A minibinder against a GCN5-related N-acetyltransferase from Exiguobacterium

The surface covered by the binder is built mostly from strands and loops of the target, a GCN5-related N-acetyltransferase from Exiguobacterium. It mixes hydrophobic side chains with charged groups and exposed backbone, and the 74-residue binder lays two helices across it. Every structure and outcome below is computed, and no binding has been measured.

Target sequence: MRIEQHLEMTLSESMDKELTELLQHAFPSIYPNRRYFKQLPHLRLIAYEDERIIGQVGLDFRVMNVDGEAIHVLGIIDLCVREEVRGRGVGRALMEKVIALGEAYSIDFLLLFADRTDLYERIGFHTVSNACTWLKINDENQTTRGIGEARFEELMIRQVGDKRWTDGTLDVLGYLY

Starting binder: RRRFIDEETFYEIFDYYREQVERYGLSEEEFAAQFYRFVSFLSFMAGRERFEKLAAKLASESPEARRFFELAAR

Backbone model:
């Protein structure tokens, strides 16, 4: 198994097709016929076996604001692994690379919305209950629909830098992952 | 397919990001990083040629917008 880092704008047509297929199978019935849900990530980590894509994760470098303080966030989007290779540590290997990237750069927090919180707790994430605000965007035509407000049980963070997480409002400063 | 954002939507998203500087007191470095990600997204969605035309039009109408696009280009 080999993991490569790819800037989003350098992906080939064949990679686009393979990623689209992977994402549609991993997120059935809701994922559109394209390699992203709402917005393209800035880069991806892609896992290969025998030159076939077997897993991927999207990464988004963003400034957010929590309780009046700017924070540098590495957002983690659409982690998925082919069904036939699950249980072989591919997802963990991808996340270990993500954590290493966060540590190598000036990132305050890793942040994601978890479908299974227990997976991420084992690697240092924990749930937070901040009220969130975000820019609502229509997925099909990219028009704006105002500002969203909610709390999310699936919101998880992992501290990387020296800043401490606080309980105030989290402004995501963009679309919601 | 559809890598197009109409001019109204382009301006609405730009205004959203511009307002964050004043609202939260972002430094130029923080804004440039955030705005670069926004610019990259819009360039992809609109296509390079259309993005450049919309950005140039906005920059000609707003000195603030011109400054922000210049910061993002660095």
């Amino acid at each position: 198994m080999r993991i490569e880092q790819h800037l989003e704008m350098t992906l080939s047509e064949s990679m686009d097709k393979e990623l689209t297929e992977l994402l549609q199978h991993a997120f059935p019935s809701i994922y559109p016929n394209r390699r992203y849900f709402k917005q393209l990530p800035h880069l991806r980590l892609i896992a290969y076996e025998d030159e076939r894509i077997i897993g991927q994760v999207g990464l988004d470098f963003r400034v957010m604001n929590v309780d009046g303080e700017a924070i540098h966030v590495l957002g983690i989007i659409d982690l998925c692994v082919r069904e036939e290779v699950r249980g072989r540590g591919v997802g963990r290997a991808l996340m270990e690379k993500v954590i290493a990237l966060g540590e190598a750069y000036s990132i305050d927090f890793l942040l994601l919305f978890a479908d299974r919180t227990d997976l991420y707790e084992r690697i240092g994430f924990h749930t937070v209950s901040n009220a969130c605000t975000w820019l609502k965007i229509n997925d099909e035509n990219q028009t704006t629909r105002g500002i969203g407000e909610a709390r999310f049980e699936e919101l998880m963070i992992r501290q990387v830098g020296d800043k401490r997480w606080t309980d105030g409002t989290l402004d995501v400063l963009g679309y919601l992952y | 397919r559809r890598r197009f954002i109409d001019e109204e939507t382009f301006y609405e998203i730009f205004d959203y990001y511009r307002e964050q500087v004043e609202r939260y007191g972002l430094s130029e470095e923080e804004f440039a990083a955030q705005f670069y990600r926004f610019v990259s997204f819009l360039s992809f969605m609109a296509g390079r040629e259309r993005f450049e035309k919309l950005a140039a039009k906005l920059a000609s109408e707003s000195p603030e917008a011109r400054r922000f696009f210049e910061l993002a280009a660095r």

Initially, the binder's first helix meets target Leu135, Thr144, Ile147 and the stretch from Asp171 to Gly174. Its second helix runs from target Arg62 and Val63 toward Leu40 and Met9. Each candidate is made from the running best and compared with it.

1. The first candidate changes binder Tyr17 to Val, and predicted affinity falls. The tyrosine, in the first helix, only grazes target Leu173 and Gly174, yet with valine there is no reliable pose. Such light contacts do not explain the loss, though a β-branched residue may suit the helix less well. The starting design remains the running best.

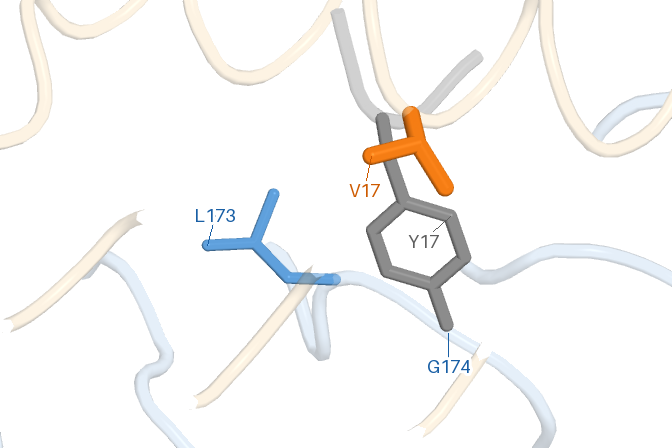
Tyr17 to Val near target Leu173 and Gly174, with the old side chain in gray, the new in orange and target residues in blue. Each close-up shows one of several predicted models, with close polar atoms joined by dashes; the text counts only contacts that most of the models share.

2. Substituting binder Ala33 to Ile, in the second helix, is predicted to boost binding. Alanine makes no consistent contact, whereas isoleucine rests against target Arg62 and Val63, probably burying the valine and the hydrocarbon stem of the arginine. Nearby contacts also adjust: binder Glu30 settles against target His72, binder Tyr36 replaces Arg37 against target His42, and binder Phe44 reaches target Tyr36. Ile33 is carried forward.

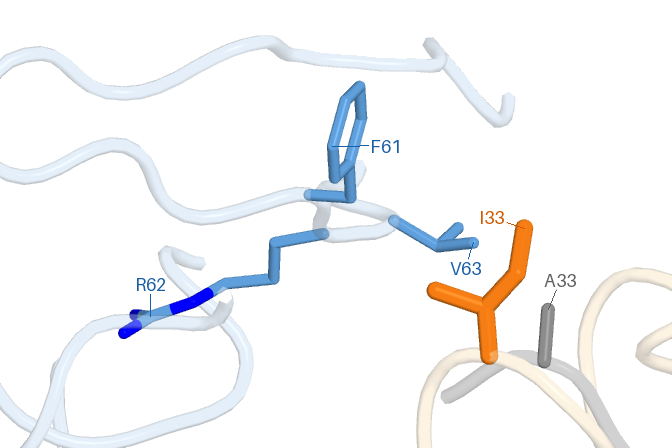
Ala33 to Ile, with target Phe61, Arg62 and Val63.

3. With binder Glu30 to Ala, the modelled interface deteriorates. The glutamate, in the second helix, lies against target Val63 and His72 and hydrogen-bonds to the histidine. Alanine appears too short to reach either. Packing and hydrogen bond vanish together, so this candidate cannot say which matters more. Glu30 stays.

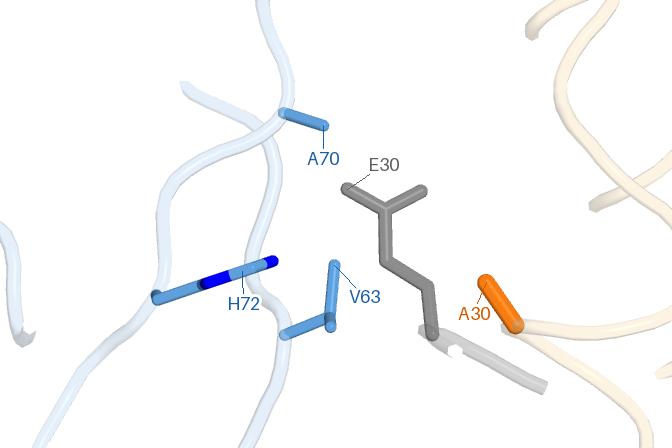
Glu30 to Ala, with target Val63, Ala70 and His72.

4. Binder Gln34 to Arg is predicted to destabilize the complex severely. From the second helix, the glutamine touches target Val63 and hydrogen-bonds to the backbone of both Val63 and Leu173, linking two distant parts of the target chain. The arginine variant cannot be placed with confidence. An amide both donates and accepts hydrogen bonds, and a longer, charged side chain that only donates is probably a poor replacement. The substitution is dropped.

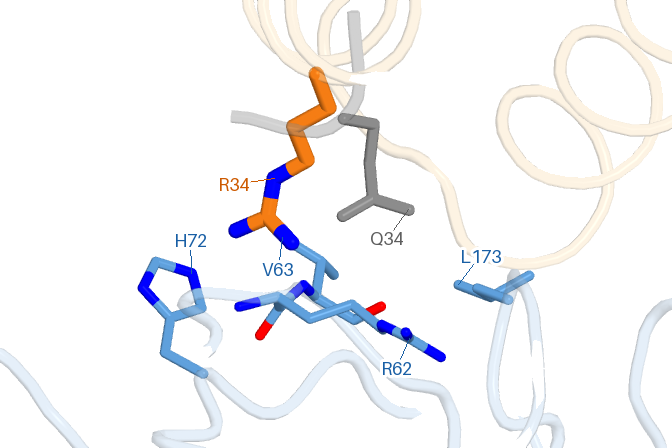
Gln34 to Arg laid onto the earlier design's pose, with target Arg62, Val63, His72 and Leu173.

5. Changing binder Tyr16 to Leu makes predicted affinity fall steeply. This first-helix tyrosine nestles among target Leu135, Ile147, Leu173 and Gly174, and hydrogen-bonds to the Gly174 backbone. Leucine yields no dependable pose. It lacks both the broad ring and the hydroxyl, which suggests that hydrophobicity alone does not satisfy this site. Tyr16 is retained.

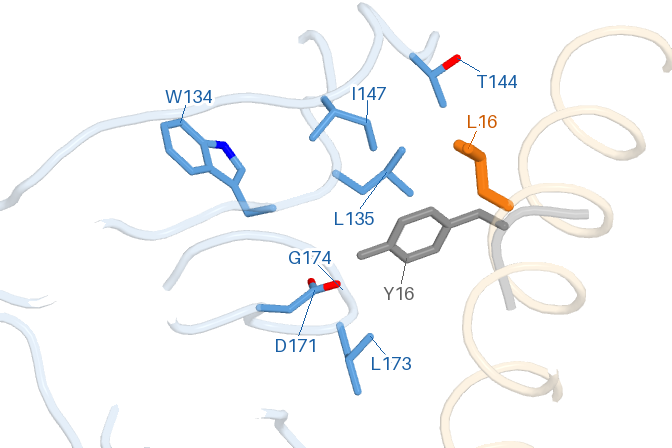
Tyr16 to Leu laid onto the earlier design's pose, with target Leu135, Ile147, Leu173 and Gly174.

6. Binder Gln34 to His is predicted to diminish binding. Histidine holds no lasting contact with the target, so the bonds to the Val63 and Leu173 backbone are gone. Although its ring can donate and accept hydrogen bonds, it presumably cannot place them where the amide does. Together with the arginine result, this points to a need for glutamine's particular geometry, and Gln34 stays.

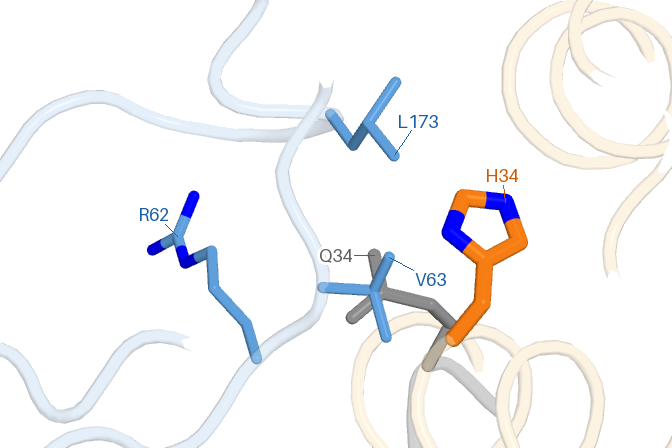
Gln34 to His, with target Arg62, Val63 and Leu173.

7. This candidate combines binder Gln20 to Asp, Leu26 to Arg and Arg37 to Glu, and the modelled interface deteriorates badly. Beforehand, Gln20 in the first helix leans on target Leu173, and Leu26 in the connecting loop brushes target Val63. Arg37, in the second helix, forms a salt bridge with target Asp60 and a hydrogen bond to the Leu40 backbone. No trustworthy pose survives. Placing a negative charge near Asp60 is a plausible cause, but the substitutions are not tested separately. None is kept.

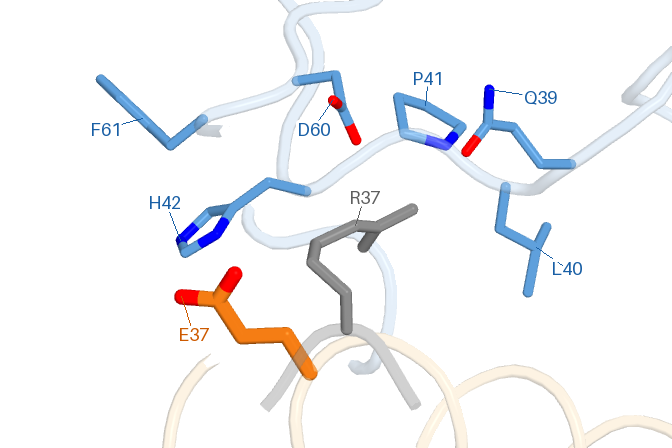
Arg37 to Glu laid onto the earlier design's pose, with target Leu40, His42 and Asp60.

8. Binder Thr9 to Ser, Phe41 to Gln and Met45 to Ile are made together, and predicted affinity rises. In the first helix, Ser9 keeps the contact with target Thr143; in the second, Ile45 keeps that with target Gln142. Gln41 still meets target Gln39 and Tyr175, but exchanges the phenylalanine's packing against Leu40 for a hydrogen bond to its backbone. A polar group may suit this exposed loop, though no single substitution can be credited. All three enter the running best.

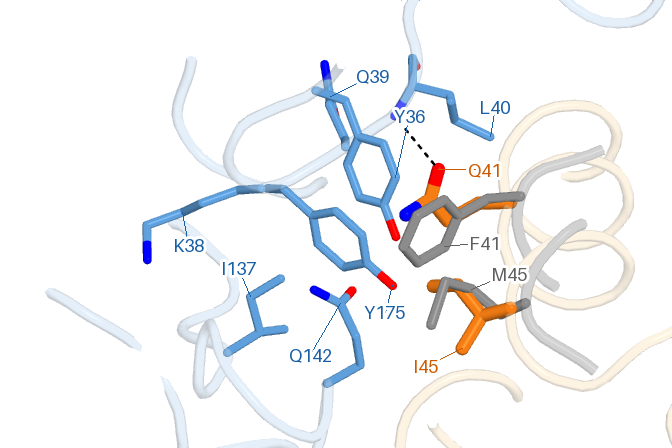
Phe41 to Gln and Met45 to Ile, with target Gln39, Leu40, Gln142 and Tyr175.

9. The combination of binder Tyr24 to His, Glu30 to Phe and Tyr36 to His is predicted to be very harmful. At the end of the first helix, His24 keeps the hydrogen bond to target Asp171 and adds one to Asn65, but loses the tyrosine's contact with Leu173. Phe30 gives up the bond to target His72 and scarcely reaches Val63, while His36 no longer rests on target His42. Packing thins at all three sites, and the extra hydrogen bond apparently cannot compensate. The blame cannot be apportioned, and the set is discarded.

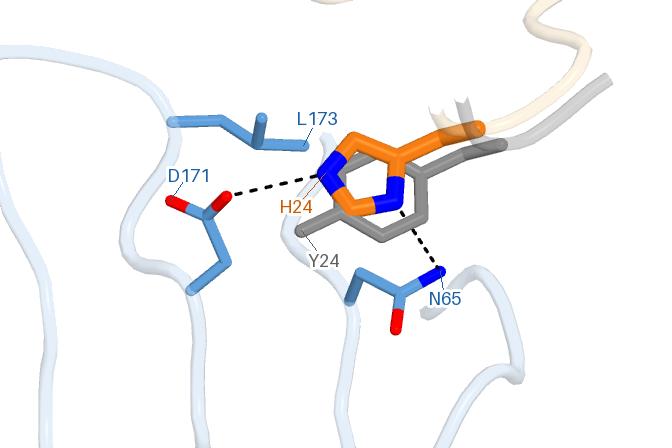
Tyr24 to His, with target Asn65, Asp171 and Leu173.

10. Binder Phe44 to Ser is predicted to diminish binding greatly. Late in the second helix, the phenylalanine covers target Met9, Tyr36 and Leu40, whereas serine only skims Leu40. The binder shifts, and its Arg37 loses both the Asp60 salt bridge and the Leu40 backbone bond, while its Tyr16 no longer lies against target Gly174. New contacts, including binder Phe38 with target Ile137, do not make up the difference. Hydrophobic bulk here seems to hold the wider interface in register, so Phe44 stays.

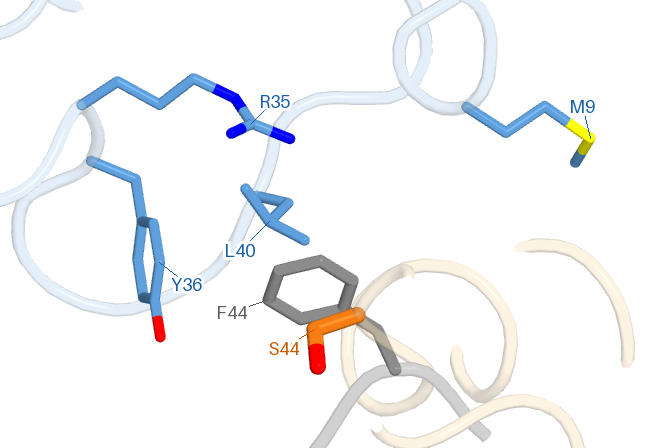
Phe44 to Ser, with target Met9, Arg35, Tyr36 and Leu40.

11. When binder Glu12 to Met, Glu30 to Tyr and Arg37 to Lys are combined, predicted affinity falls sharply. The original residues all make polar contacts with the target: Glu12, in the first helix, with Thr144, Glu30 with His72, and Arg37 with Asp60 and the Leu40 backbone. The variant's position is uncertain. Lysine preserves the charge but may not bridge two partners as arginine does, although either of the other changes could be responsible. The running best is unchanged.

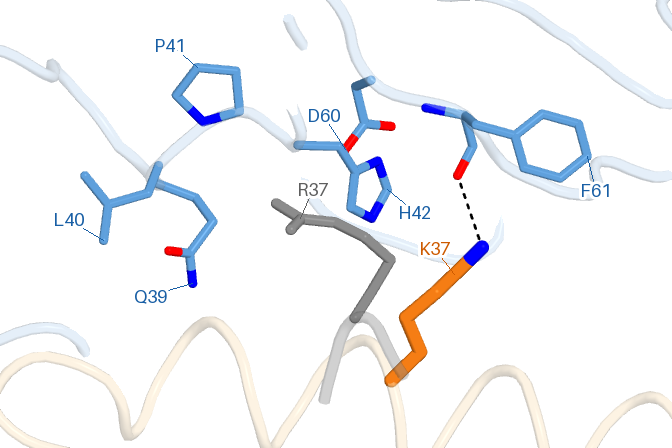
Arg37 to Lys, with target Leu40, His42 and Asp60.

12. Binder Glu30 to Leu is predicted to destabilize the complex. Leucine makes only glancing contact with target Val63 and His72 and cannot hydrogen-bond to the histidine. Despite being more hydrophobic, it packs less well than glutamate, perhaps because its branched shape fits poorly. It is not adopted.

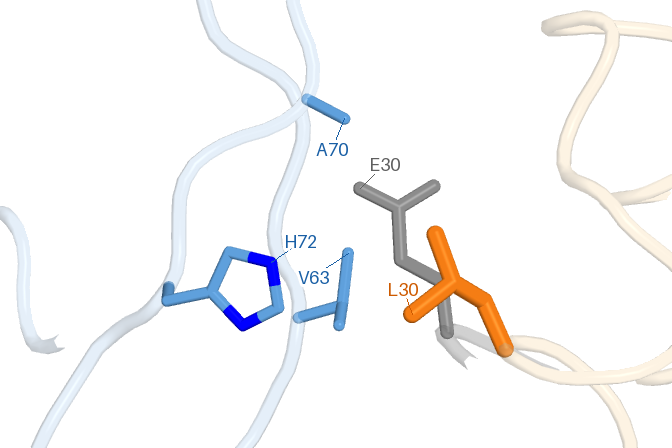
Glu30 to Leu, with target Val63, Ala70 and His72.

13. Binder Phe44 to Leu is predicted to be harmless, with no clear gain. Leucine still covers target Met9 and Leu40, and touches target Glu8 in place of Tyr36. Binder Arg37 also comes near the like-charged target Arg62, without evident net cost. Set beside serine, this suggests that the site needs a sizeable hydrophobic group, which need not be aromatic. The running best keeps Phe44.

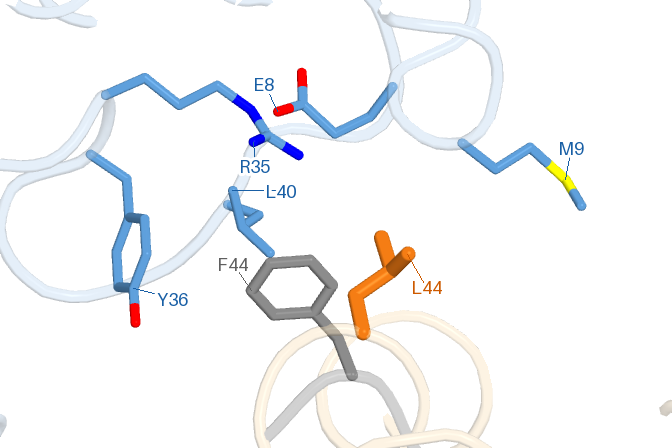
Phe44 to Leu, with target Glu8, Met9, Tyr36 and Leu40.

14. With binder Arg3 to Ile, in the N-terminal loop, the modelled interface improves. The arginine hydrogen-bonds to the backbone of target Asp139 but sits close to the positive charge of target Arg34. Isoleucine forfeits the bond and lies against target Asn141 instead. Relief of repulsion, along with the new packing, probably outweighs the lost bond. Ile3 joins the running best.

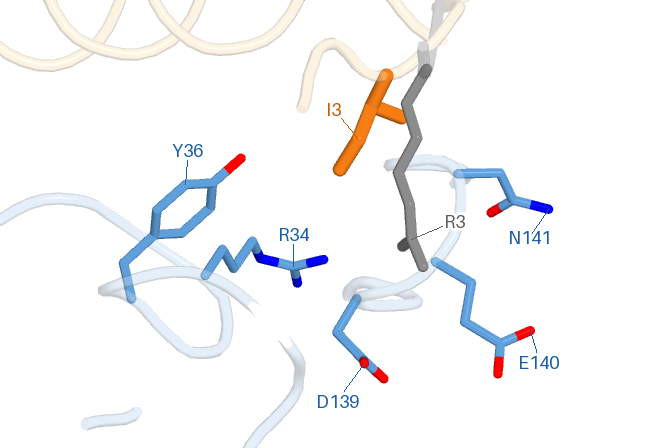
Arg3 to Ile, with target Arg34, Asp139 and Asn141.

15. Binder Glu30 to Gln leaves predicted affinity essentially unchanged. Glutamine stays against target Val63, although the hydrogen bond to His72 is absent. Neither that bond nor the negative charge therefore seems essential. What glutamate and glutamine share, and alanine and leucine lack, is a slender, polar-tipped side chain that packs well against Val63. Glu30 remains.

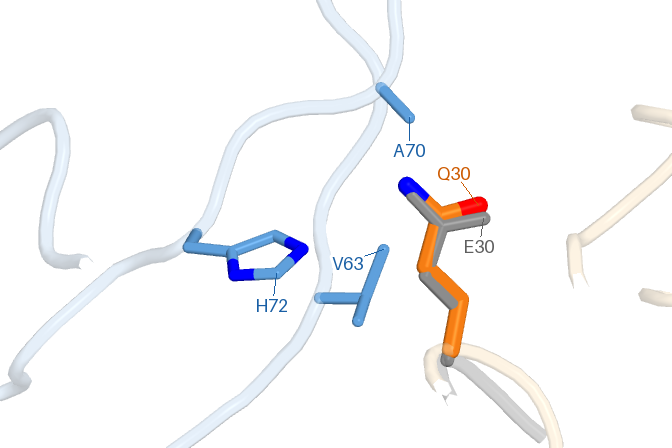
Glu30 to Gln, with target Val63, Ala70 and His72.

The best design overall is candidate 14, which carries Arg3 to Ile, Thr9 to Ser, Ala33 to Ile, Phe41 to Gln and Met45 to Ile. Its interface is modelled with confidence, and its predicted binding is far better than that of the starting design.

Final binder: RRIFIDEESFYEIFDYYREQVERYGLSEEEFAIQFYRFVSQLSFIAGRERFEKLAAKLASESPEARRFFELAAR

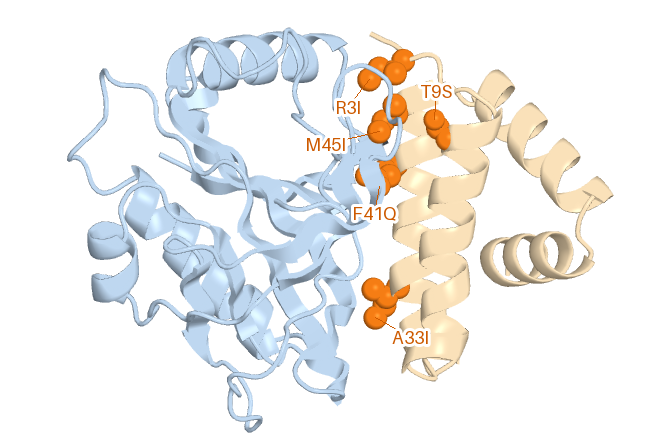
The final complex, with the target in pale blue, the binder in pale orange and side chains that differ from the start as orange spheres.

Against this target, the predictions favor a binder that combines hydrophobic packing with well-placed bonds to exposed backbone. Three binder positions stand out: Tyr16, with its ring among target Leu135, Ile147 and Leu173 and its hydroxyl toward Gly174; Gln34, bridging the backbone of target Val63 and Leu173; and a bulky hydrophobe, Phe or Leu, at position 44 over target Met9 and Leu40. Around these, they favor Ile33 against target Arg62 and Val63, Glu or Gln at position 30, Tyr over Val at position 17, and uncharged Ile at position 3.

Binder Glu12, Gln20, Tyr24, Tyr36 and Arg37 are reasonable to preserve, especially the arginine's pairing with target Asp60, but they are altered only in combinations, and the support for Ser9, Gln41 and Ile45 is likewise collective. The predictions argue against leucine at position 16, arginine or histidine at 34, alanine or leucine at 30, a small polar residue at 44, and an arginine at 3 that brings its charge close to target Arg34.